# Antibody swaps at the interface with bacterial ThiS

Target, thiamine biosynthesis protein ThiS: MTIQLNGERYEVSESLTVEALLARLEIDGRRVAVELNELVVKKAAYADTVVRDGDAVEVVNFVGGG

Starting antibody Fv: VH: EVQLQQSGPELVKPGASVKISCKASGYTFRHHAINWVKQSHGKSLEWIGNILPLIDEISYNQKFKGKATLTVDKSSTTAYMELRSLTSEDSAVYYCTRYDVVYPEDVYWGQGTTLTVSS VL: DIVMTQSHKFMSTSVGDRVSITCKASQDGNYKIAWYQQKPGQSPKLLIYSTSNRHTGVPDRFTGSGSGTDFTFTISSVQAEDLAVYYCQQLSYDPLTFGGGTKLEIK

Modelled complex:
């Protein structure tokens, strides 16, 4: 499937959770904010929120907040 | 094209406050944290903190808590840093900068703002 | 805080020489390292990201390497225009700390 990841085309073999996407990108989920289709995904929802074909995902690192 | 345009140089007295602006253009402002960096003359770069407009989250380097205050105005796509209780040790060039965790090659720096604190 | 130590504040070299600048983290971790070049009166310019990747348009003579706590930035054949201060920065742990800088001088 194909998604838009920070404005760029990104291909994965199957749908995955936000948590799994961040792990695949080697991104610490505690240090980012995620927007899926223009809606903020709370950190508590990363494991339960599925990214699907054609979705737009923005992953933003705010370096800090411990 | 992505641009970070900072406000002009400041000459201020000890004890005053100053607010430095960083006008962002060429990208979706809410999606990227603005970081602030201090460079004192003859010294290295120090990370001050950042602010993420998407969720209004602010992180400070502990060294700069109480000295710096970070804000954004989303409608004008402008980030601000206020420095209070100025001393000669605050004299430096200050940069705003933008990093991307997914595309770490996408790094942008403002042109810098020179702050001179002089009696 | 992670302290990034560049062991040499100054290095003297000649055009055509190979030079290596080191950057050491104060504790173990999984680091992503950026290397910047800063010329007088300019903002820092990204040369290397994610430890070993050249930024677009950066000449082949600039390379980055390392793992663990030890990182190296190498200029394989120094050119006159490489006179600058070089900084490392770790982008993995708050606060995001810079090395102290290494000024490269051409003799």
């Amino acid at each position: 499937m194909t998604i838009q990841l920070n404005g760029e085309r990104y291909e994965v073999s199957e749908s995955l959770t936000v948590e799994a996407l961040l792990a695949r990108l080697e991104i610490d989920g505690r240090r980012v904010a995620v927007e899926l289709n223009e809606l903020v995904v709370k950190k508590a929802a990363y494991a339960d929120t599925v990214v699907r074909d054609g979705d737009a995902v923005e992953v933003v690192n705010f370096v800090g907040g411990g | 094209e992505v641009q970070l345009q900072q406000s002009g140089p400041e000459l201020v007295k000890p004890g005053a406050s100053v607010k430095i602006s960083c006008k962002a253009s060429g990208y979706t402002f809410r999606h990227h944290a603005i970081n602030w960096v201090k460079q004192s003359h003859g010294k290295s770069l120090e990370w001050i903190g950042n602010i993420l407009p998407l969720i209004d989250e602010i992180s400070y380097n502990q060294k700069f808590k109480g000295k710096a205050t970070l804000t954004v105005d989303k409608s004008s796509t402008t980030a601000y840093m206020e420095l209070r209780s100025l001393t000669s040790e605050d004299s430096a060039v200050y940069y705003c900068t933008r990093y991307d965790v997914v595309y770490p090659e996408d790094v942008y720096w403002g042109q810098g703002t020179t702050l001179t604190v002089s009696s | 805080d992670i302290v990034m130590t560049q062991s040499h504040k100054f290095m003297s070299t000649s055009v055509g020489d190979r030079v290596s600048i080191t950057c050491k983290a104060s504790q173990d971790g999984n680091y992503k390292i950026a290397w910047y070049q800063q010329k007088p009166g300019q903002s820092p310019k990204l040369l290397i990201y994610s430890t070993s990747n050249r930024h677009t348009g950066v000449p082949d003579r600039f390379t980055g390497s390392g793992s663990g706590t030890d990182f190296t930035f190498t200029i394989s054949s120094v050119q006159a225009e490489d006179l600058a201060v070089y900084y490392c920065q770790q982008l993995s742990y708050d606060p995001l700390t810079f090395g102290g800088g290494t000024k490269l001088e051409i003799k």

In the starting design, heavy-chain CDR-H1 met target Glu35 and Glu58, CDR-H2 covered a hydrophobic patch around Phe62, and CDR-H3 lay against Leu5, Asn6 and Val59. Light-chain CDR-L3 reached target Arg31 and the tail from Val63 onward.

Every structure and every effect on binding here was computed, not measured. Numbering is sequential along each chain, and the parent is the best design at the time of each candidate.

## CDR-H2 and its flanks

Predicted binding strength for heavy-chain R30I/L52K/L54I was far lower than for the parent. Arg30 had formed a salt bridge with target Glu35, while the leucines covered target Val40, Val60 and Phe62. The candidate could not be placed reliably, so losing that bridge and burying a lysine remained only possible causes.

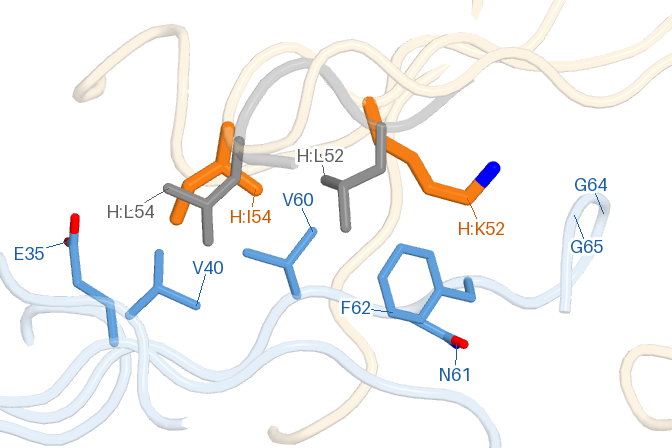
Heavy-chain L52K/L54I near target Glu35, Val40, Val60 and Phe62, with old side chains gray, new ones orange and target residues blue. Here and below, any dashes link polar atoms that lie close in one sampled model; the text goes by what most predictions agree on, which may be fewer bonds.

Heavy-chain S59F seemed not to matter for predicted binding, and the parent stayed. Serine had touched target Gly64, and the ring also reached Val63. A hydrogen bond from the light-chain Ser92 backbone to target Arg31 disappeared, perhaps cancelling any gain.

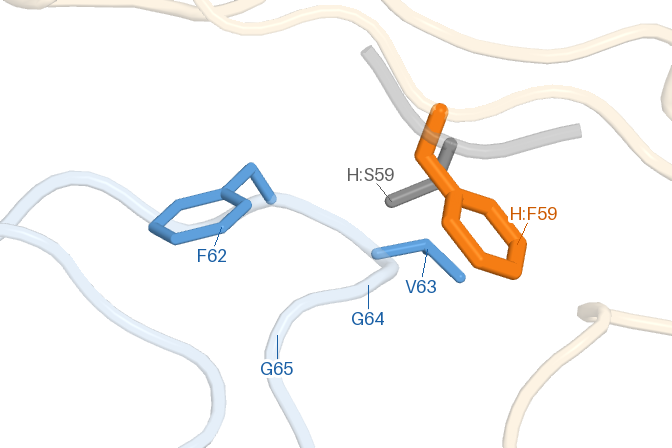
Heavy-chain S59F beside target Phe62 through Gly65.

Carrying heavy-chain H31G/E57I and light-chain D94L, the antibody was expected to bind far more weakly. In the parent, His31 had hydrogen-bonded to target Glu35, Glu57 had rested on target Phe62, and Asp94 had paired with target Arg31. No trustworthy pose emerged, and no single swap could be blamed.

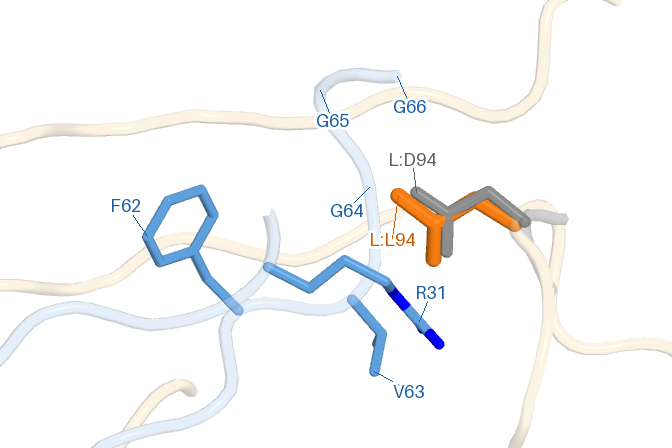
Light-chain D94L, laid onto the parent's pose, near target Arg31 and Val63 through Gly66.

## CDR-H3 and the neighbouring loops

Heavy-chain D106R gave a predicted affinity gain and became the parent. Aspartate had made no lasting target contact, whereas arginine formed a salt bridge with target Glu8 and a hydrogen bond to the Asn6 backbone. A long, positive side chain apparently suited this acidic edge, outweighing some lost CDR-H2 packing on target Phe62 and Val63.

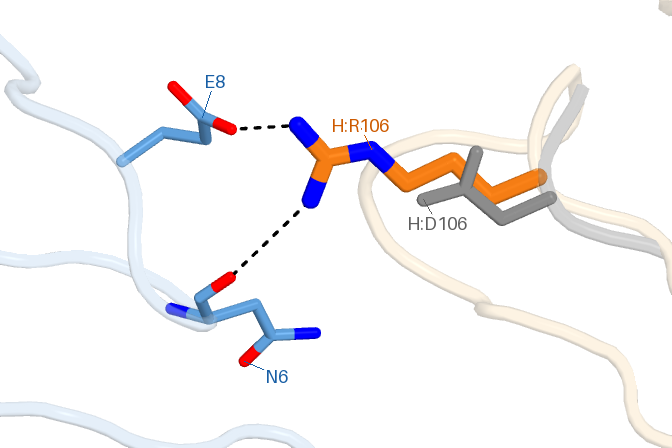
Heavy-chain D106R with target Asn6 and Glu8.

The heavy-chain H31F candidate looked like a large step backward in modelled binding. Phenylalanine still lay against target Glu35 and Glu58 but lacked histidine's hydrogen bond to Glu35. These carboxylates probably needed a polar partner.

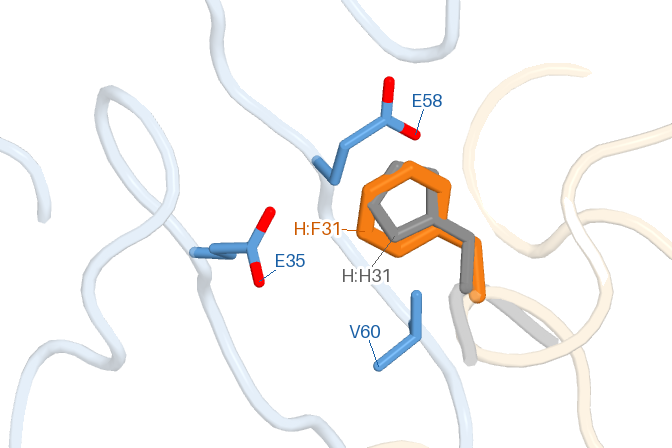
Heavy-chain H31F with target Glu35, Glu58 and Val60.

With the parent as the baseline, heavy-chain D100T/V101M plus light-chain S92Y lowered predicted affinity. Position 100 switched its hydrogen bond from target Asn6 to Asn61, and Met101 left target Ile27 and Val59 for Arg31. Tyr92 kept the backbone bond to target Arg31. Heavy-chain Arg106 also released target Asn6, suggesting that new bonds to Asn61 were poor compensation.

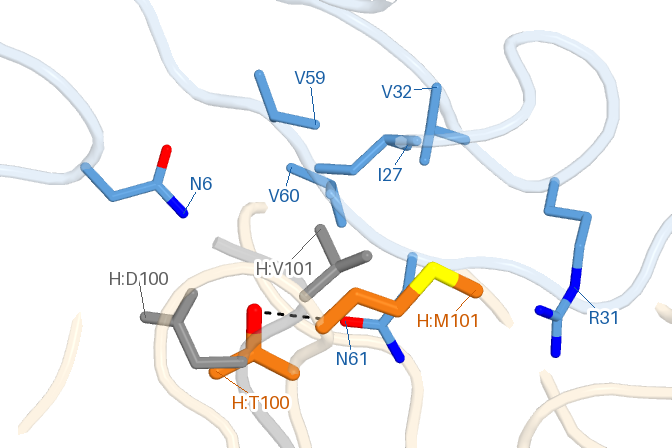
Heavy-chain D100T/V101M among target Asn6, Ile27, Arg31, Val59 and Asn61.

Computed binding strength for heavy-chain L52F fell far below the parent's. The ring kept leucine's contacts with target Val60 and Phe62 and added Ala33, but heavy-chain Ile55 came off target Val40. The extra bulk may have disturbed the loop's fit.

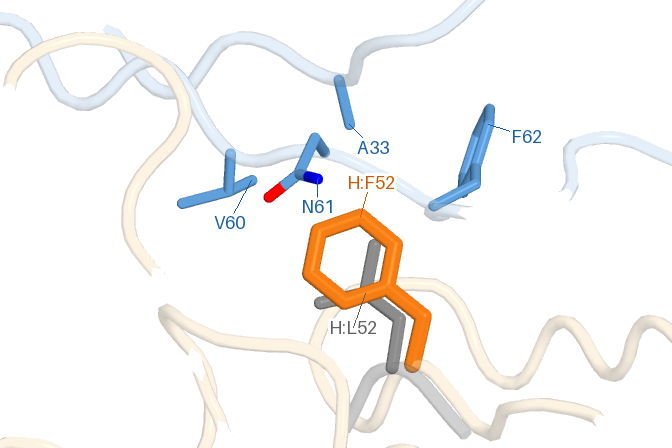
Heavy-chain L52F against target Ala33, Val60 and Phe62.

Heavy-chain N50H seemed to hurt predicted binding. Asparagine had only grazed target Phe62 and Val63, and histidine settled against Phe62. That contact may not have repaid the hydrogen bonds lost from heavy-chain Ser59 to target Val63 and from light-chain Leu91 to target Arg31.

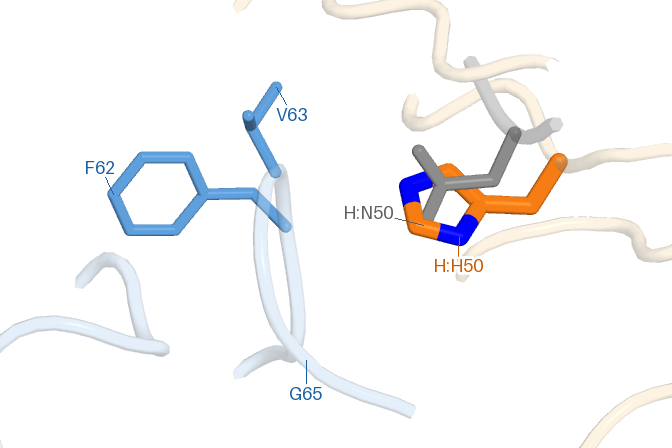
Heavy-chain N50H near target Phe62, Val63 and Gly65.

Carrying heavy-chain V101F/Y103F/R106H, the antibody was predicted to be a weaker binder. Phe101 lost valine's packing on target Ile27 and Val59. Phe103 gave up tyrosine's hydrogen bond to the target Leu5 backbone and leaned on Leu5, Leu25 and Ile27, while His106 lost the bridge to target Glu8. Any of these could have contributed.

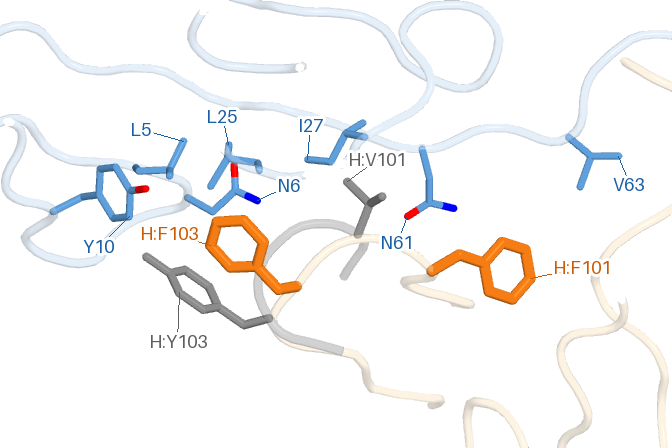
Heavy-chain V101F/Y103F among target Leu5, Asn6, Leu25, Ile27 and Asn61.

Heavy-chain S59T/V101M with light-chain L91E brought a predicted affinity loss. Thr59 touched target Val63 without serine's hydrogen bond, and Met101 traded target Val59 for Arg31 and Val32. Glu91 kept the backbone bond to target Arg31 but, despite its charge, added no salt bridge.

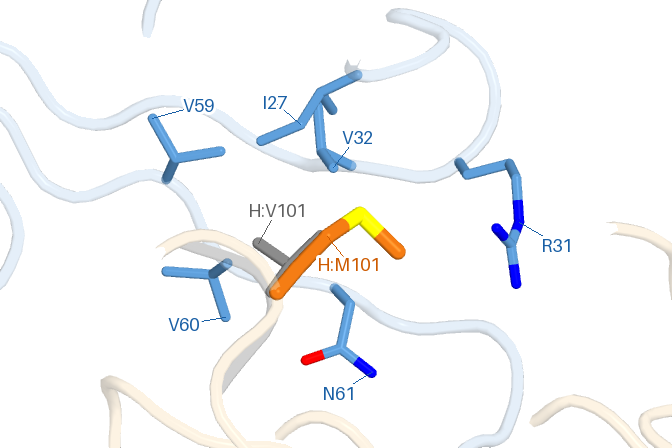
Heavy-chain V101M with target Ile27, Arg31, Val32 and Val59.

The heavy-chain D100S candidate looked like a setback for computed binding. Aspartate had hydrogen-bonded to target Asn6, which the shorter serine scarcely reached. Heavy-chain Val101 and Arg106 also lost their hold on target Val59 and Asn6, respectively, so Asp100 probably helped position the whole loop.

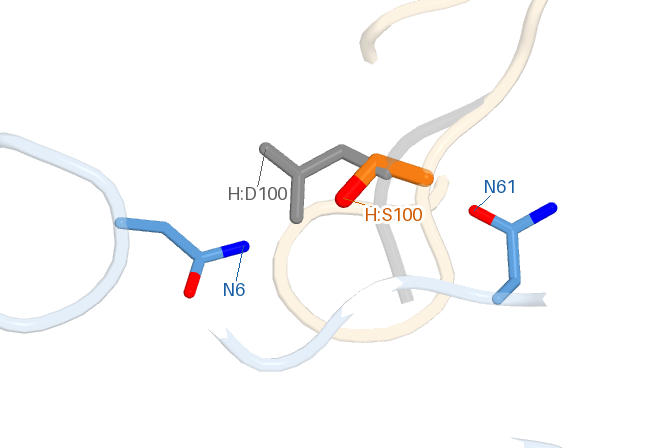
Heavy-chain D100S near target Asn6 and Asn61.

Relative to the parent, heavy-chain V101E sharply lowered predicted affinity. Glutamate hydrogen-bonded to target Asn61 but lost Val59 and lay against Ile27 and Val32. Taking a charge out of water into such nonpolar surroundings was likely costly.

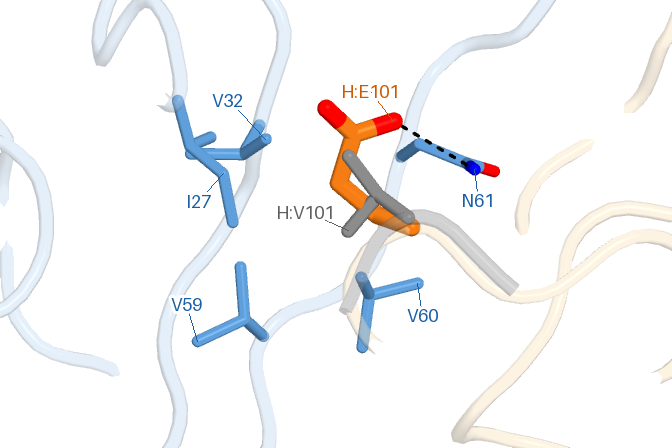
Heavy-chain V101E among target Ile27, Val32, Val59 and Asn61.

Modelled binding strength for heavy-chain D100N/V101G with light-chain D94N was far below the parent's. Asn100 left target Asn6 for Val60 and Asn61, Gly101 had no side chain to pack, and Asn94 lost the salt bridge to target Arg31. The antibody also shifted on the target, further obscuring each swap's share.

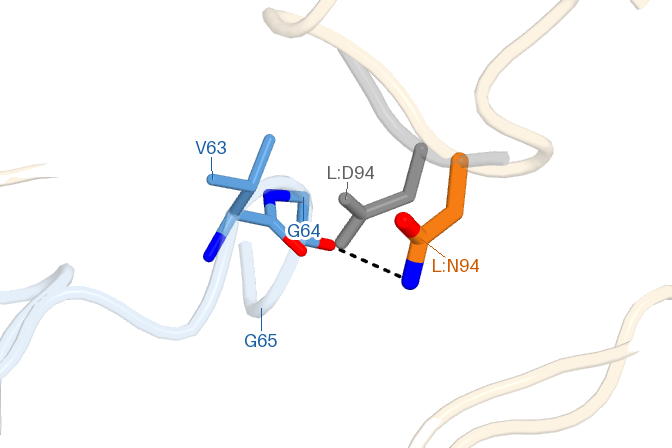
Light-chain D94N near target Val63, Gly64 and Gly65, with the parent laid onto the new pose.

## CDR-H1

Heavy-chain H32Y seemed to help predicted binding and was carried forward. Histidine had only brushed target Val60, and tyrosine brushed both Val60 and Asn6. Such faint contacts did not explain the gain.

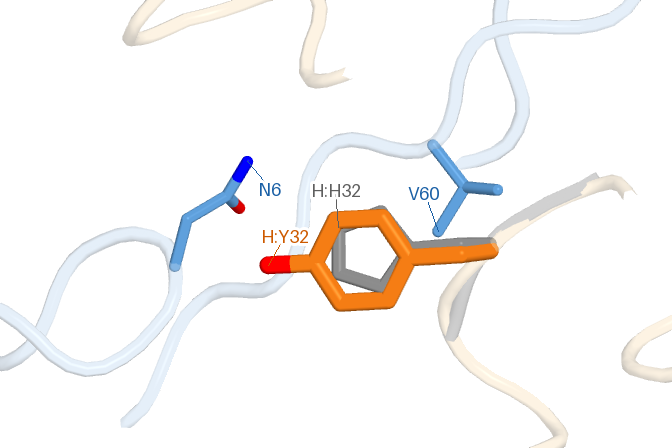
Heavy-chain H32Y near target Asn6 and Val60.

Carrying heavy-chain H31N, the antibody was expected to be a much weaker binder. Histidine had bonded to target Glu35 and rested on Glu58, but this candidate had no dependable pose. Since asparagine can also donate hydrogen bonds, histidine's reach and shape may have mattered too.

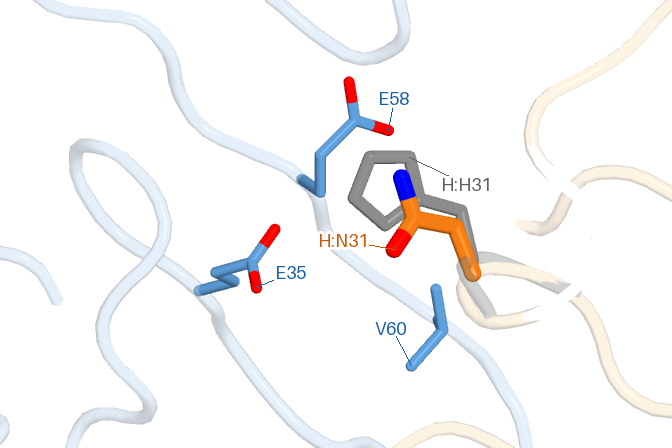
Heavy-chain H31N with target Glu35, Glu58 and Val60.

## The CDR-H3 tip and its surroundings

Heavy-chain V102T produced a large predicted affinity loss. Valine had nestled among target Leu5, Asn6, Leu25 and Val59. Threonine has nearly the same shape, which pointed to its hydroxyl being unwelcome in this mostly hydrophobic spot, though the pose was too uncertain to confirm it.

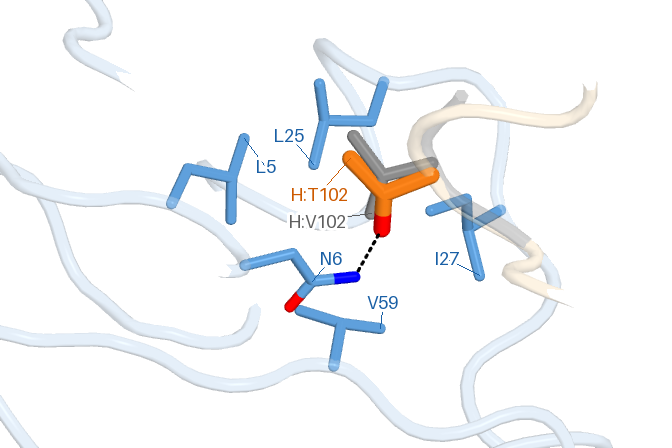
Heavy-chain V102T among target Leu5, Asn6, Leu25 and Val59.

Heavy-chain L52A/V101I with light-chain D94G looked like an improvement in predicted binding, and all three swaps were kept. Ala52 retained target Phe62 but lost Val60. Ile101 met the same target residues as valine (Ile27, Val32, Val59 and Asn61), perhaps filling the space better. Gly94 gave up the salt bridge to target Arg31 and the hydrogen bond to Gly64, while heavy-chain Glu57 regained target Phe62. The contacts did not clearly explain the gain, and no swap could be credited alone.

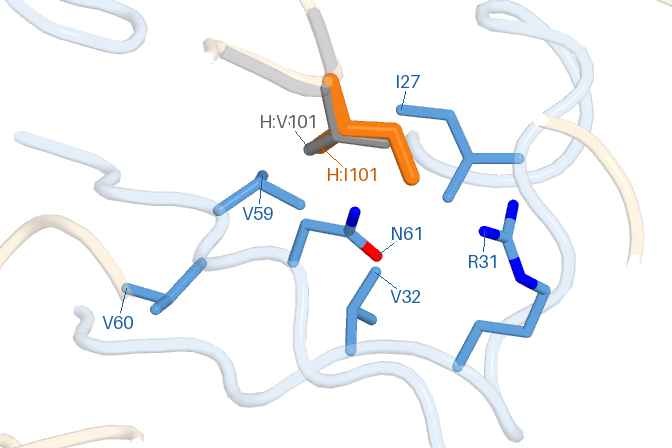
Heavy-chain V101I among target Ile27, Val32, Val59 and Asn61.

With this parent as the baseline, heavy-chain Y32P/Y99S/Y103P greatly lowered predicted affinity. Pro32 hardly met the target, Ser99 lost tyrosine's hydrogen bond to target Asn61, and Pro103 exchanged target Leu5, Asn6 and Glu8 for Leu25. Heavy-chain His31 also left target Glu35 and Glu58, suggesting that the loops had changed shape.

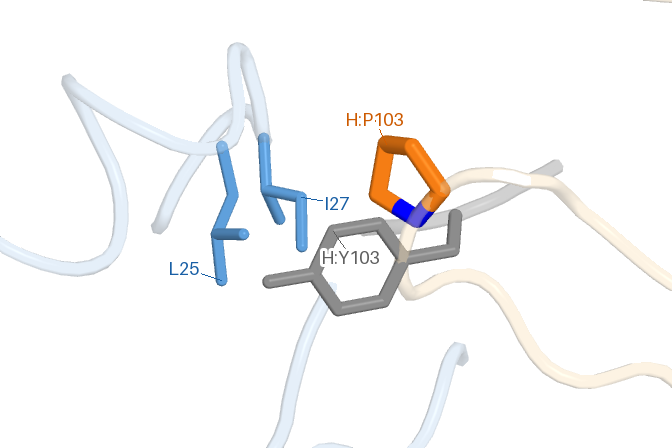
Heavy-chain Y103P near target Leu25 and Ile27, with the parent laid onto the new pose.

## The whole interface

The best design carried heavy-chain H32Y/L52A/V101I/D106R and light-chain D94G. It was predicted to bind far better than the start, with a confidently modelled interface.

Its sequence: VH: EVQLQQSGPELVKPGASVKISCKASGYTFRHYAINWVKQSHGKSLEWIGNIAPLIDEISYNQKFKGKATLTVDKSSTTAYMELRSLTSEDSAVYYCTRYDIVYPERVYWGQGTTLTVSS VL: DIVMTQSHKFMSTSVGDRVSITCKASQDGNYKIAWYQQKPGQSPKLLIYSTSNRHTGVPDRFTGSGSGTDFTFTISSVQAEDLAVYYCQQLSYGPLTFGGGTKLEIK

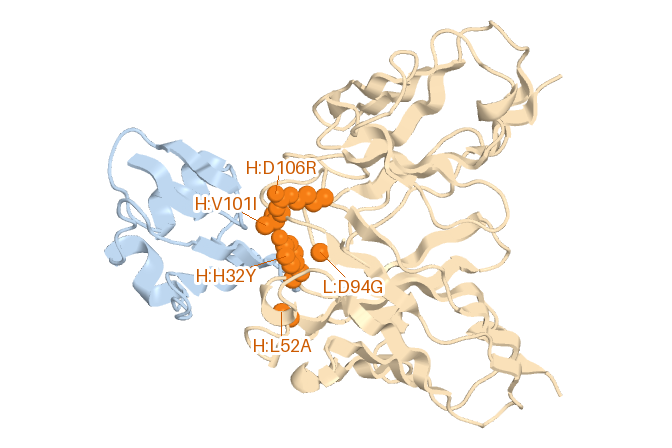
The final complex, with the target pale blue, the antibody pale orange and side chains that differ from the start as orange spheres.

The predictions favored a hydrophobic heavy-chain CDR-H3 tip, with isoleucine or valine at 101 and valine at 102, against target Leu5, Leu25, Ile27 and Val59. Around it they favored polar partners: heavy-chain Asp100 for target Asn6, Arg106 for target Glu8 and His31 for target Glu35. Heavy-chain position 32 did better as tyrosine, and CDR-H2 covered target Phe62 best with alanine or leucine at 52. Heavy-chain Arg30, Tyr99 and Tyr103 made polar contacts that appeared worth keeping, though none was swapped alone. The light chain held target Arg31 through backbone hydrogen bonds and could do without the salt bridge.

The predictions argued against charge or polarity at heavy-chain 101 and 102, an aromatic ring at heavy-chain 52, replacing heavy-chain His31, and gaining packing at the expense of existing hydrogen bonds.